Mutations in an antibody Fv modelled against a barstar domain-containing protein

The Fv covers a largely helical surface of the barstar (barnase inhibitor) domain-containing protein from Saezia sanguinis. VL lies over a mostly nonpolar patch built around a tryptophan, while VH covers a more acidic area that also exposes a phenylalanine and a methionine. All structures and binding outcomes here come from computation, and none has been measured.

Target sequence: MAQLRLVTLDLQALQTLNDLLDAFALAFEYAEGYSGKNPDSCIDILSGLRFPEQGMTRAHLAEDESILLRAIHMGEASNTIRQWLCTIVAAVNSRAGEMEQAPLIYLLLTE

Starting design: VH: EVQLQQSGPELVKPGASVKMSCKASGYVDLYESIHWVKQKPGQGLEWIGYIVFYNGVTKYNEKFKGKATLTSDKSSSTAYMELSSLTSEDSAVYYCARGLIMRYWGQGTLVTVSA VL: DIVMTQSPATLSVTPGDRVSLSCRASQSIGYNVHWYRQKSHESPRLLIKYALFLESGIPSRFSGSGSGSDFTLSINSVEPEDVGVYYCQNSYTTVTTFGSGTKLEIK

Predicted starting complex, target first:
């Protein structure tokens, strides 16, 4: 039985990829020295949530714990933001899948 | 800087097996996968599969199941690929690469299958 | 498996030309495409990651564009050292695939 931690992102004010990446950094409490300023580094940092020894985030997940990412105002987001959100989620879930772990992030789309 | 050093070229007979190595050095992330890629002379890149140092998990392209076997030694940061029941179709350069985004590549191991 | 279709198969150019190489995925994959160049007798080299982002150390004349299922690698002004075969790669799932390649050569 997977444990879920709820994290909420409000997509209404996000206009650029950098806005989305900054929202991830805030929501997932990146450690000092980890900025996540491009999708590659963002995916690496998020993939480390289940590996506290890597020290990339102050927030951590258990090995069987996943994020329930509630993306509100999805209809107000640009197509670019929607595609990057899905790209990042797919990439972190693929990294977890390479380890034969449960998906890291489950998307919940709401108004 | 990360480097991947592959074992030297192999000249082998049909029906034999060959085992090649890929040693990672520099900063090594044990949680990233090591991927293997085949390239026949004058042809494109064909993904074989990966292995993860951290837990030994493997995944194979269906085409290479039964042909390739991936193993690793976490303590030496070395991945291995064994090819079995060799035929002329197995003559190729075999690369290892680190990560799903293949940022770091080994120099390749040439395998020549000749009677 | 996601099929990556590259075109053209061969592109012959003059130094200084602006060129574009095409890669099409058999399904939408967002930005999960990466581009490599392989020079003769060398290992492939990563040029562009996530469709748009230039890898460190790659000259700024290289750029990537596209999303979804249609992707383009562009070279603003081709130089002689750009000769080689260019491959696109999908990383949408744990099963990765390469395109068949585009050979870039100088007339």
């Amino acid at each position: 039985m997977a444990q879920l931690r709820l994290v909420t992102l409000d997509l209404q004010a996000l206009q650029t990829l950098n806005d989305l990446l900054d929202a991830f950094a805030l929501a997932f409490e990146y450690a000092e020295g980890y900025s996540g300023k491009n999708p590659d580094s963002c995916i690496d940092i998020l993939s480390g949530l289940r590996f506290p020894e890597q020290g990339m985030t102050r927030a951590h997940l258990a090995e069987d714990e996943s994020i329930l990412l509630r993306a509100i105002h999805m209809g107000e987001a640009s197509n670019t933001i929607r595609q990057w959100l899905c790209t990042i989620v797919a990439a972190v879930n693929s990294r977890a899948g390479e380890m034969e772990q449960a998906p890291l992030i489950y998307l919940l789309l709401t108004e | 800087e990360v480097q991947l050093q592959q074992s030297g070229p192999e000249l082998v007979k049909p029906g034999a097996s060959v085992k090649m190595s890929c040693k990672a050095s520099g900063y090594v992330d044990l949680y990233e996968s090591i991927h293997w890629v085949k390239q026949k002379p004058g042809q494109g890149l064909e993904w074989i599969g990966y292995i993860v140092f951290y837990n030994g998990v493997t995944k194979y392209n269906e085409k290479f199941k039964g042909k390739a076997t991936l193993t690793s030694d976490k303590s030496s940061s070395t991945a291995y690929m064994e090819l079995s029941s060799l035929t002329s179709e197995d003559s190729a350069v075999y690369y290892c690469a680190r990560g799903l985004i293949m940022r770091y590549w080994g120099q390749g191991t040439l395998v020549t299958v000749s009677a | 498996d996601i099929v990556m279709t590259q075109s053209p198969a061969t592109l012959s150019v003059t130094p200084g030309d602006r060129v574009s190489l095409s890669c099409r995925a058999s399904q939408s994959i967002g930005y999960n495409v990466h581009w490599y160049r392989q020079k003769s007798h060398e290992s492939p080299r990563l040029l562009i990651k996530y469709a748009l982002f230039l890898e460190s150390g790659i000259p700024s004349r290289f750029s990537g564009s596209g999303s979804g299922s249609d992707f383009t690698l562009s070279i603003n002004s081709v130089e002689p050292e750009d000769v080689g075969v260019y491959y696109c790669q999908n990383s949408y799932t744990t099963v990765t695939t390469f395109g068949s390649g585009t050979k870039l050569e100088i007339k």

Numbering runs sequentially along each chain rather than following an antibody scheme. Binder residues are marked VH or VL, and unmarked residues belong to the target. Each step mutates the baseline, meaning the best design so far, and is compared with it.

Step 1. VL Y50N replaces a CDR-L2 tyrosine that rests against Asp40, Ile43, Trp84 and Thr87. Predicted binding is weaker, and the starting design remains the baseline. The asparagine reaches only Trp84. A short amide probably cannot span the surface that the aromatic ring covers between the aspartate and its nonpolar neighbours.

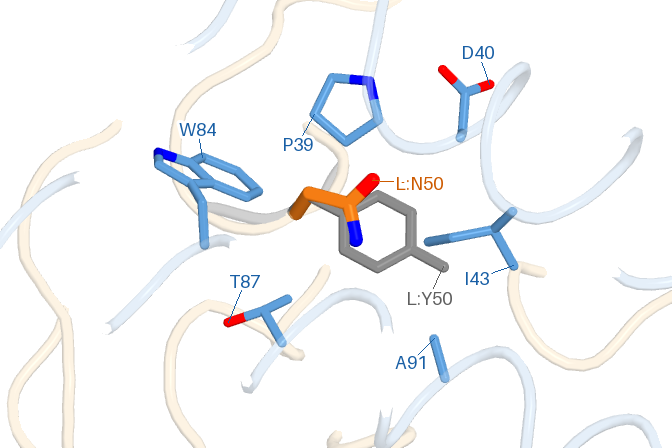
VL Y50N beside Asp40, Ile43, Trp84 and Thr87, with the old side chain in gray, the new one in orange and target residues in blue. The close-ups each come from a single predicted structure, whose polar contacts are dashed; only those that persist from model to model count as bonds in the text.

Step 2. VH V57A trims a CDR-H2 valine that lies against the loop residue Glu100. The variant is predicted to bind more tightly and becomes the baseline. The alanine still meets Glu100, and nearby VH Val52 now contacts Glu98. The smaller side chain may let CDR-H2 settle closer to this end of the helix.

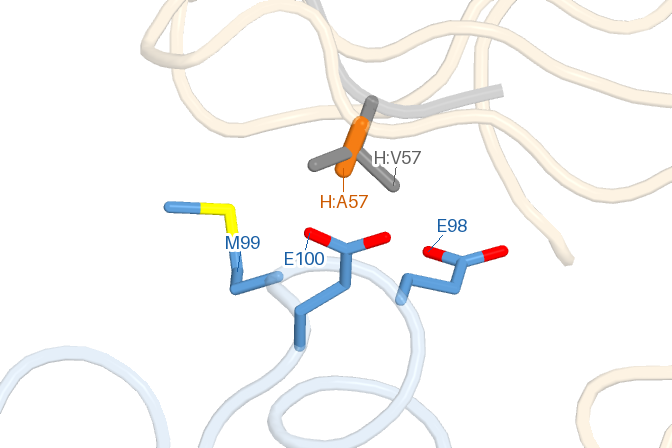
VH V57A with target Glu98, Met99 and Glu100.

Step 3. VL T93Y puts an aromatic ring in CDR-L3, where the threonine only grazes Ser94. Predicted binding is essentially unchanged, and the mutation is not kept. The tyrosine lies against Asn93 and Ser94 and forms a backbone hydrogen bond to Ser94, while VL Tyr92 loses its own. The gain and the loss may simply cancel.

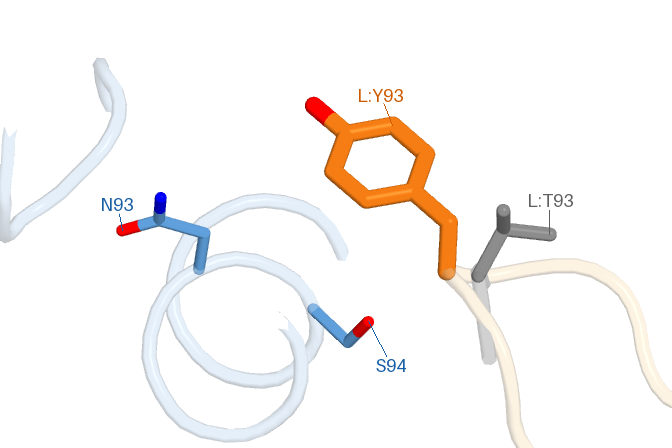
VL T93Y next to target Asn93 and Ser94.

Step 4. VL G30L adds a side chain to a CDR-L1 glycine that makes only marginal contact with Thr87. This design outperforms the baseline in silico and replaces it. The leucine sits against Cys86 and Thr87, where it probably buries helix surface that glycine leaves uncovered.

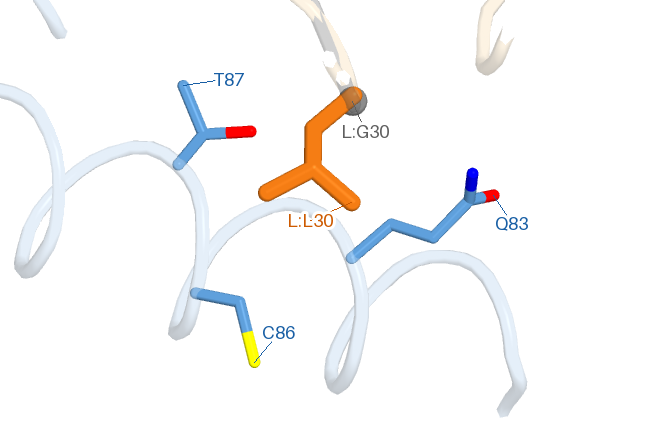
VL G30L with target Gln83, Cys86 and Thr87.

Step 5. VH N55T changes a CDR-H2 asparagine that hydrogen-bonds to the backbone of Met99. The variant is predicted to bind more weakly, so the asparagine stays. Threonine touches Met99 without making the bond, which suggests that the reach and geometry of the amide matter more here than contact alone.

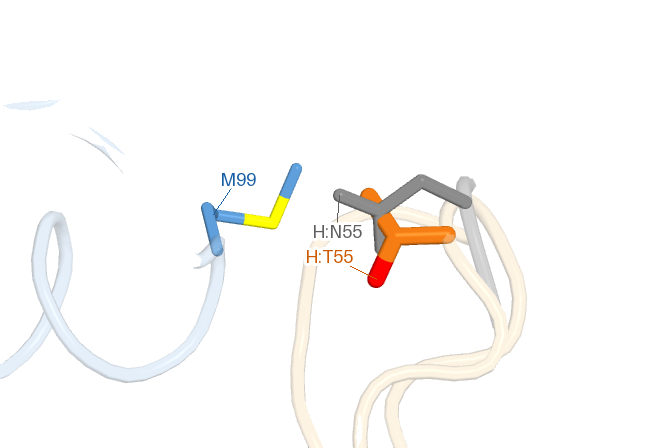
VH N55T beside target Met99.

Step 6. VH S33T + VH L100Y + VH I101L + VL T94S alters CDR-H1, CDR-H3 and CDR-L3 together. In the baseline, VH Ser33 hydrogen-bonds to Glu98 and VL Thr94 lies against Ser94, Gly97 and Glu98. VH Leu100 only brushes Ser94 and Glu98, as VH Ile101 does Asp40. The combination underperforms in silico and is dropped. VH Tyr100 now covers Ser94, Arg95 and Glu98, and VH Leu101 meets Asp40, but VL Ser94 keeps only a faint contact with target Ser94. VH Thr33 touches Glu98 without a hydrogen bond, and the bonds from VH His35 to Glu98 and from the VL Tyr92 backbone to Ser94 also disappear. Depriving a carboxylate of its polar partners may cost more than the added packing returns, although no single mutation can be blamed.

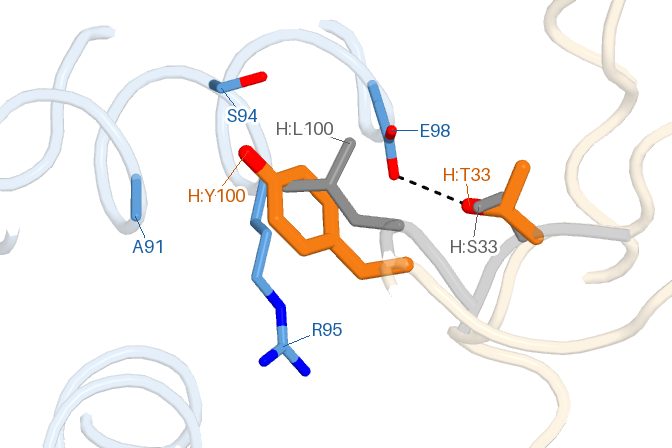
VH S33T + VH L100Y near target Ser94, Arg95 and Glu98.

Step 7. VH Y31T removes a CDR-H1 ring that leans on Phe51 and Gln54 and hydrogen-bonds to Glu53. The variant performs about as well as the baseline in silico and is not adopted. The threonine contacts Phe51 and Met99. Elsewhere, VH Asp29 gains a hydrogen bond to Gln54 and a salt bridge with Arg95, and VH Ala57 reaches Met99. These adjustments plausibly compensate for the missing tyrosine.

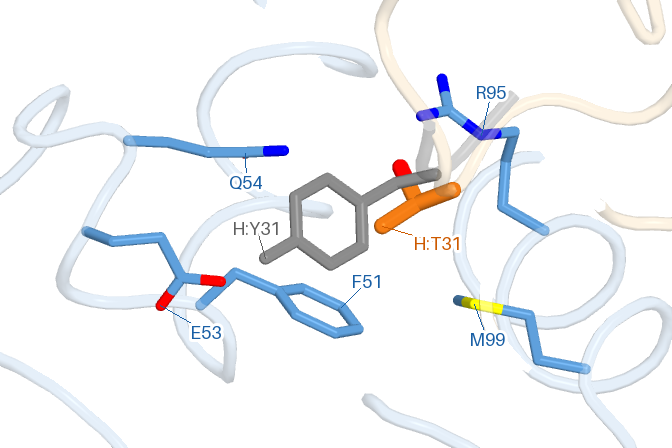
VH Y31T among target Phe51, Glu53, Gln54, Arg95 and Met99.

Step 8. VH R103K keeps the positive charge of a CDR-H3 arginine that forms a salt bridge with Asp40. There is no clear change in predicted binding, and the baseline retains arginine. The lysine finds no lasting partner on the target. This salt bridge therefore seems dispensable, perhaps because VL Lys49 can also pair with Asp40.

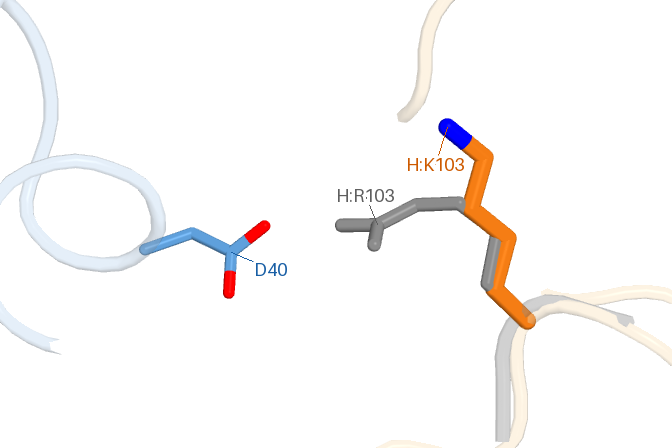
VH R103K and target Asp40.

Step 9. VH E32W + VH S33K + VH V52W + VL F53L enlarges three VH side chains and shrinks one in VL. Beforehand, VH Glu32 sits near the like-charged Asp44, VH Ser33 bonds to Glu98, and VH Val52 contacts Glu98 and Met99. VL Phe53 covers Leu17, Asn38, Pro39 and Trp84. Predicted binding is far weaker, and the set is discarded. The Fv cannot be placed reliably on the target, so there are no new contacts to interpret. Crowding around Glu98 is one possibility, but the individual effects are unknown.

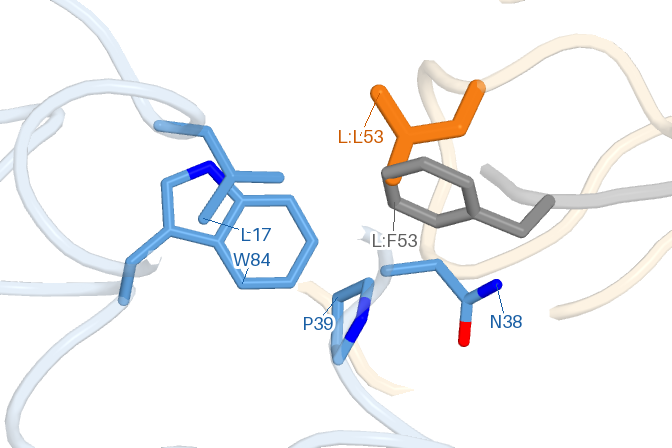
VL F53L with target Leu17, Asn38, Pro39 and Trp84.

Step 10. VL T94V exchanges a hydroxyl for a methyl group on the CDR-L3 residue that meets Ser94, Gly97 and Glu98. The variant is predicted to bind about as tightly as the baseline, which stays in place. Valine touches the same residues, suggesting that the branched shape counts for more than the hydroxyl. The reduced contact of serine in step 6 fits this reading.

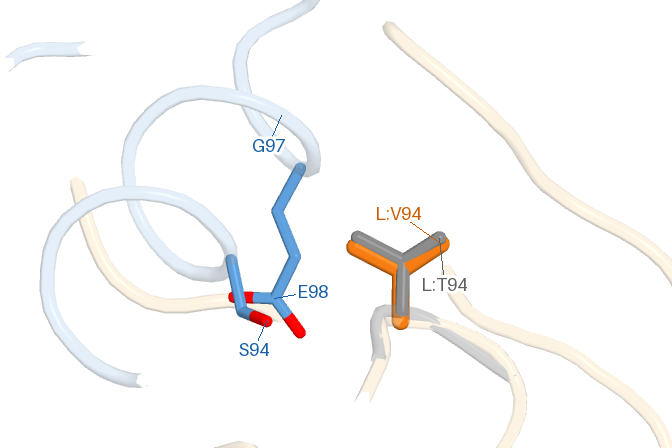
VL T94V beside target Ser94, Gly97 and Glu98.

Step 11. VH S33N places a longer polar side chain at the CDR-H1 serine that hydrogen-bonds to Glu98. The design underperforms by a wide margin in silico, and serine is retained. Asparagine still bonds to Glu98, but VH His35 no longer does, and VL Tyr92 and VL Thr94 lose contact with Ala90 and Gly97, respectively. The extra bulk probably disturbs the fit around Glu98, with effects that extend to CDR-L3.

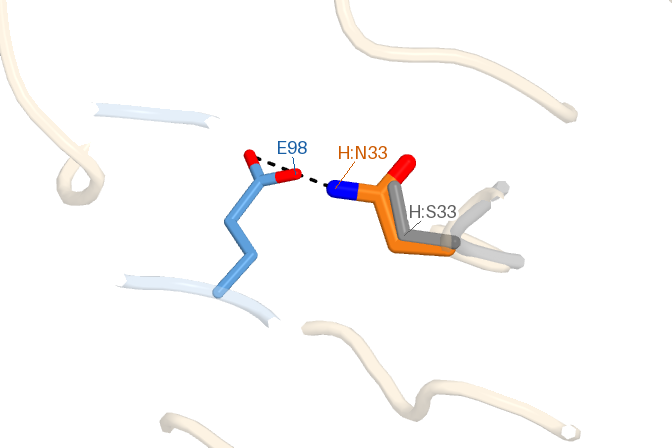
VH S33N and target Glu98.

Step 12. VH E32R + VH L100N + VL Y31L + VL N32L changes both sides of the interface. VH Glu32 lies near the negative charge of Asp44, and VH Leu100 skims Ser94 and Glu98. VL Tyr31 rests on Gln83, Trp84 and Thr87, with a backbone hydrogen bond to Thr87, while VL Asn32 scarcely reaches Thr87, Ala90 and Ala91. Predicted binding is stronger, and all four mutations enter the baseline. VH Arg32 forms a salt bridge with Asp44, though it also lies against the like-charged Arg95, and VH Asn100 contacts Glu98. VL Leu31 keeps the tyrosine's packing partners without the backbone bond, and VL Leu32 settles on Thr87 and Ala90. VL Tyr50 trades its Thr87 contact for a hydrogen bond to Asp40, VL Ser67 bonds to Gln83, and VL Tyr92 loses its hold on Ala90 and Ser94. Turning repulsion into attraction at Asp44 and adding nonpolar cover over the helix are both plausible contributors, but neither is tested alone.

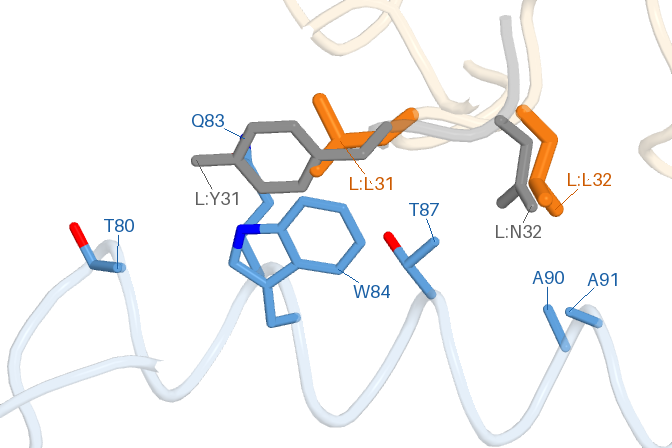
VL Y31L + VL N32L with target Gln83, Trp84, Thr87 and Ala90.

Step 13. VH R32N + VH N55P + VL L32Y + VL Y92F replaces the arginine paired with Asp44, the asparagine bonded to the Met99 backbone, the leucine on Thr87 and Ala90, and a tyrosine in slight contact with Ala90 and Ser94. The variant is predicted to bind much more weakly and is set aside. Its modelled complex is too uncertain to show why. On chemical grounds, asparagine cannot form the salt bridge, proline cannot donate a hydrogen bond, and tyrosine may be too bulky against the helix, but their shares cannot be separated.

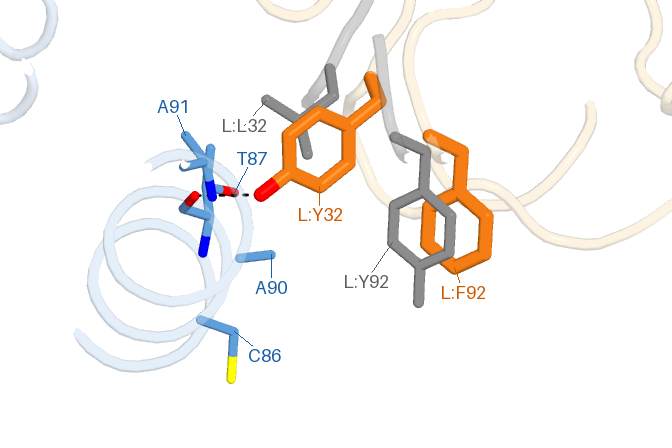
VL L32Y + VL Y92F near target Cys86, Thr87, Ala90 and Ala91.

Step 14. VH T58H alters a CDR-H2 threonine that is just within reach of Glu100. Predicted binding stays about level, and the mutation is not carried forward. Histidine makes the same glancing contact, so this position probably lies too near the rim to contribute much.

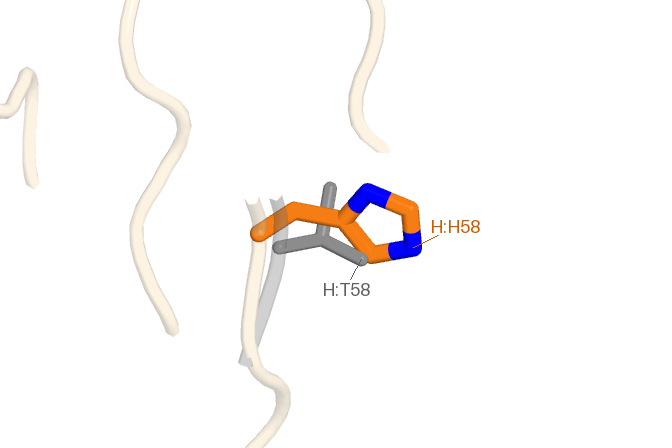
VH T58H, with no target residue close enough to be drawn.

Step 15. VH S33D + VL L30V + VL L31R + VL Y50W affects the serine bonded to Glu98, the leucine on Cys86 and Thr87, the leucine on Gln83, Trp84 and Thr87, and the tyrosine that bonds to Asp40 while covering Ile43 and Trp84. In silico the design greatly underperforms the baseline, which is retained. No dependable binding arrangement emerges, leaving the cause open. An aspartate facing Glu98 would be expected to repel it, and the VL mutations may also disturb the packing around Trp84.

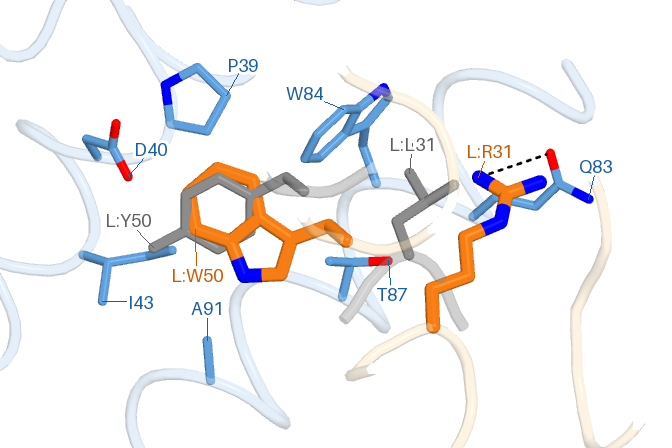
VL L31R + VL Y50W among target Asp40, Ile43, Gln83, Trp84 and Thr87.

The best design overall is that of step 12, carrying VH E32R + VH V57A + VH L100N + VL G30L + VL Y31L + VL N32L. It is predicted to bind far more tightly than the starting design, and its interface is modelled with confidence.

Final design: VH: EVQLQQSGPELVKPGASVKMSCKASGYVDLYRSIHWVKQKPGQGLEWIGYIVFYNGATKYNEKFKGKATLTSDKSSSTAYMELSSLTSEDSAVYYCARGNIMRYWGQGTLVTVSA VL: DIVMTQSPATLSVTPGDRVSLSCRASQSILLLVHWYRQKSHESPRLLIKYALFLESGIPSRFSGSGSGSDFTLSINSVEPEDVGVYYCQNSYTTVTTFGSGTKLEIK

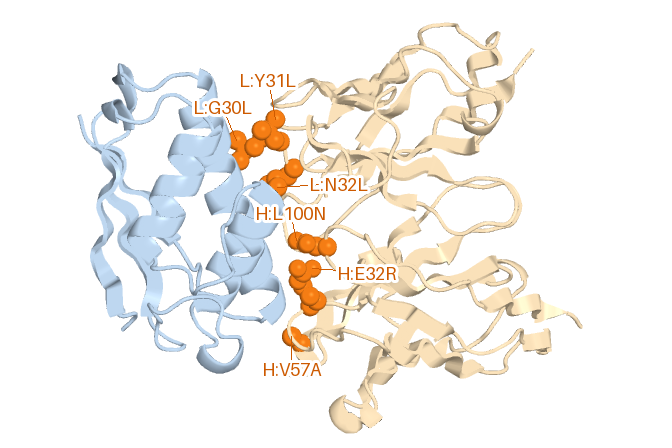
The whole final complex, with the target in pale blue, the Fv in pale orange and side chains that differ from the start as orange spheres.

On the acidic side of this target, the predictions favor precisely placed polar groups. Glu98 takes hydrogen bonds from VH Ser33 and VH His35, and the Met99 backbone takes one from VH Asn55. A small side chain is preferred at VH position 57, and VH Tyr54 covers Phe51 and Met99. Arginine at VH position 32, opposite Asp44, and asparagine at VH position 100 are also favored, though only as part of a combination.

Over the helix bearing Trp84 and Thr87, the predictions favor broad nonpolar cover: leucine at VL position 30, leucines at VL positions 31 and 32 within that same combination, and a tyrosine at VL position 50 that extends to Asp40. VL Phe53 completes the cover around Trp84, although its role is not isolated. The single substitutions tried at VH positions 31, 58 and 103 and VL positions 93 and 94 make little predicted difference. The changes to avoid, as modelled, are replacing VL Tyr50 with a short polar residue, giving up the hydrogen bond of VH Asn55 and, above all, enlarging VH Ser33, since every design that does so has weaker predicted binding.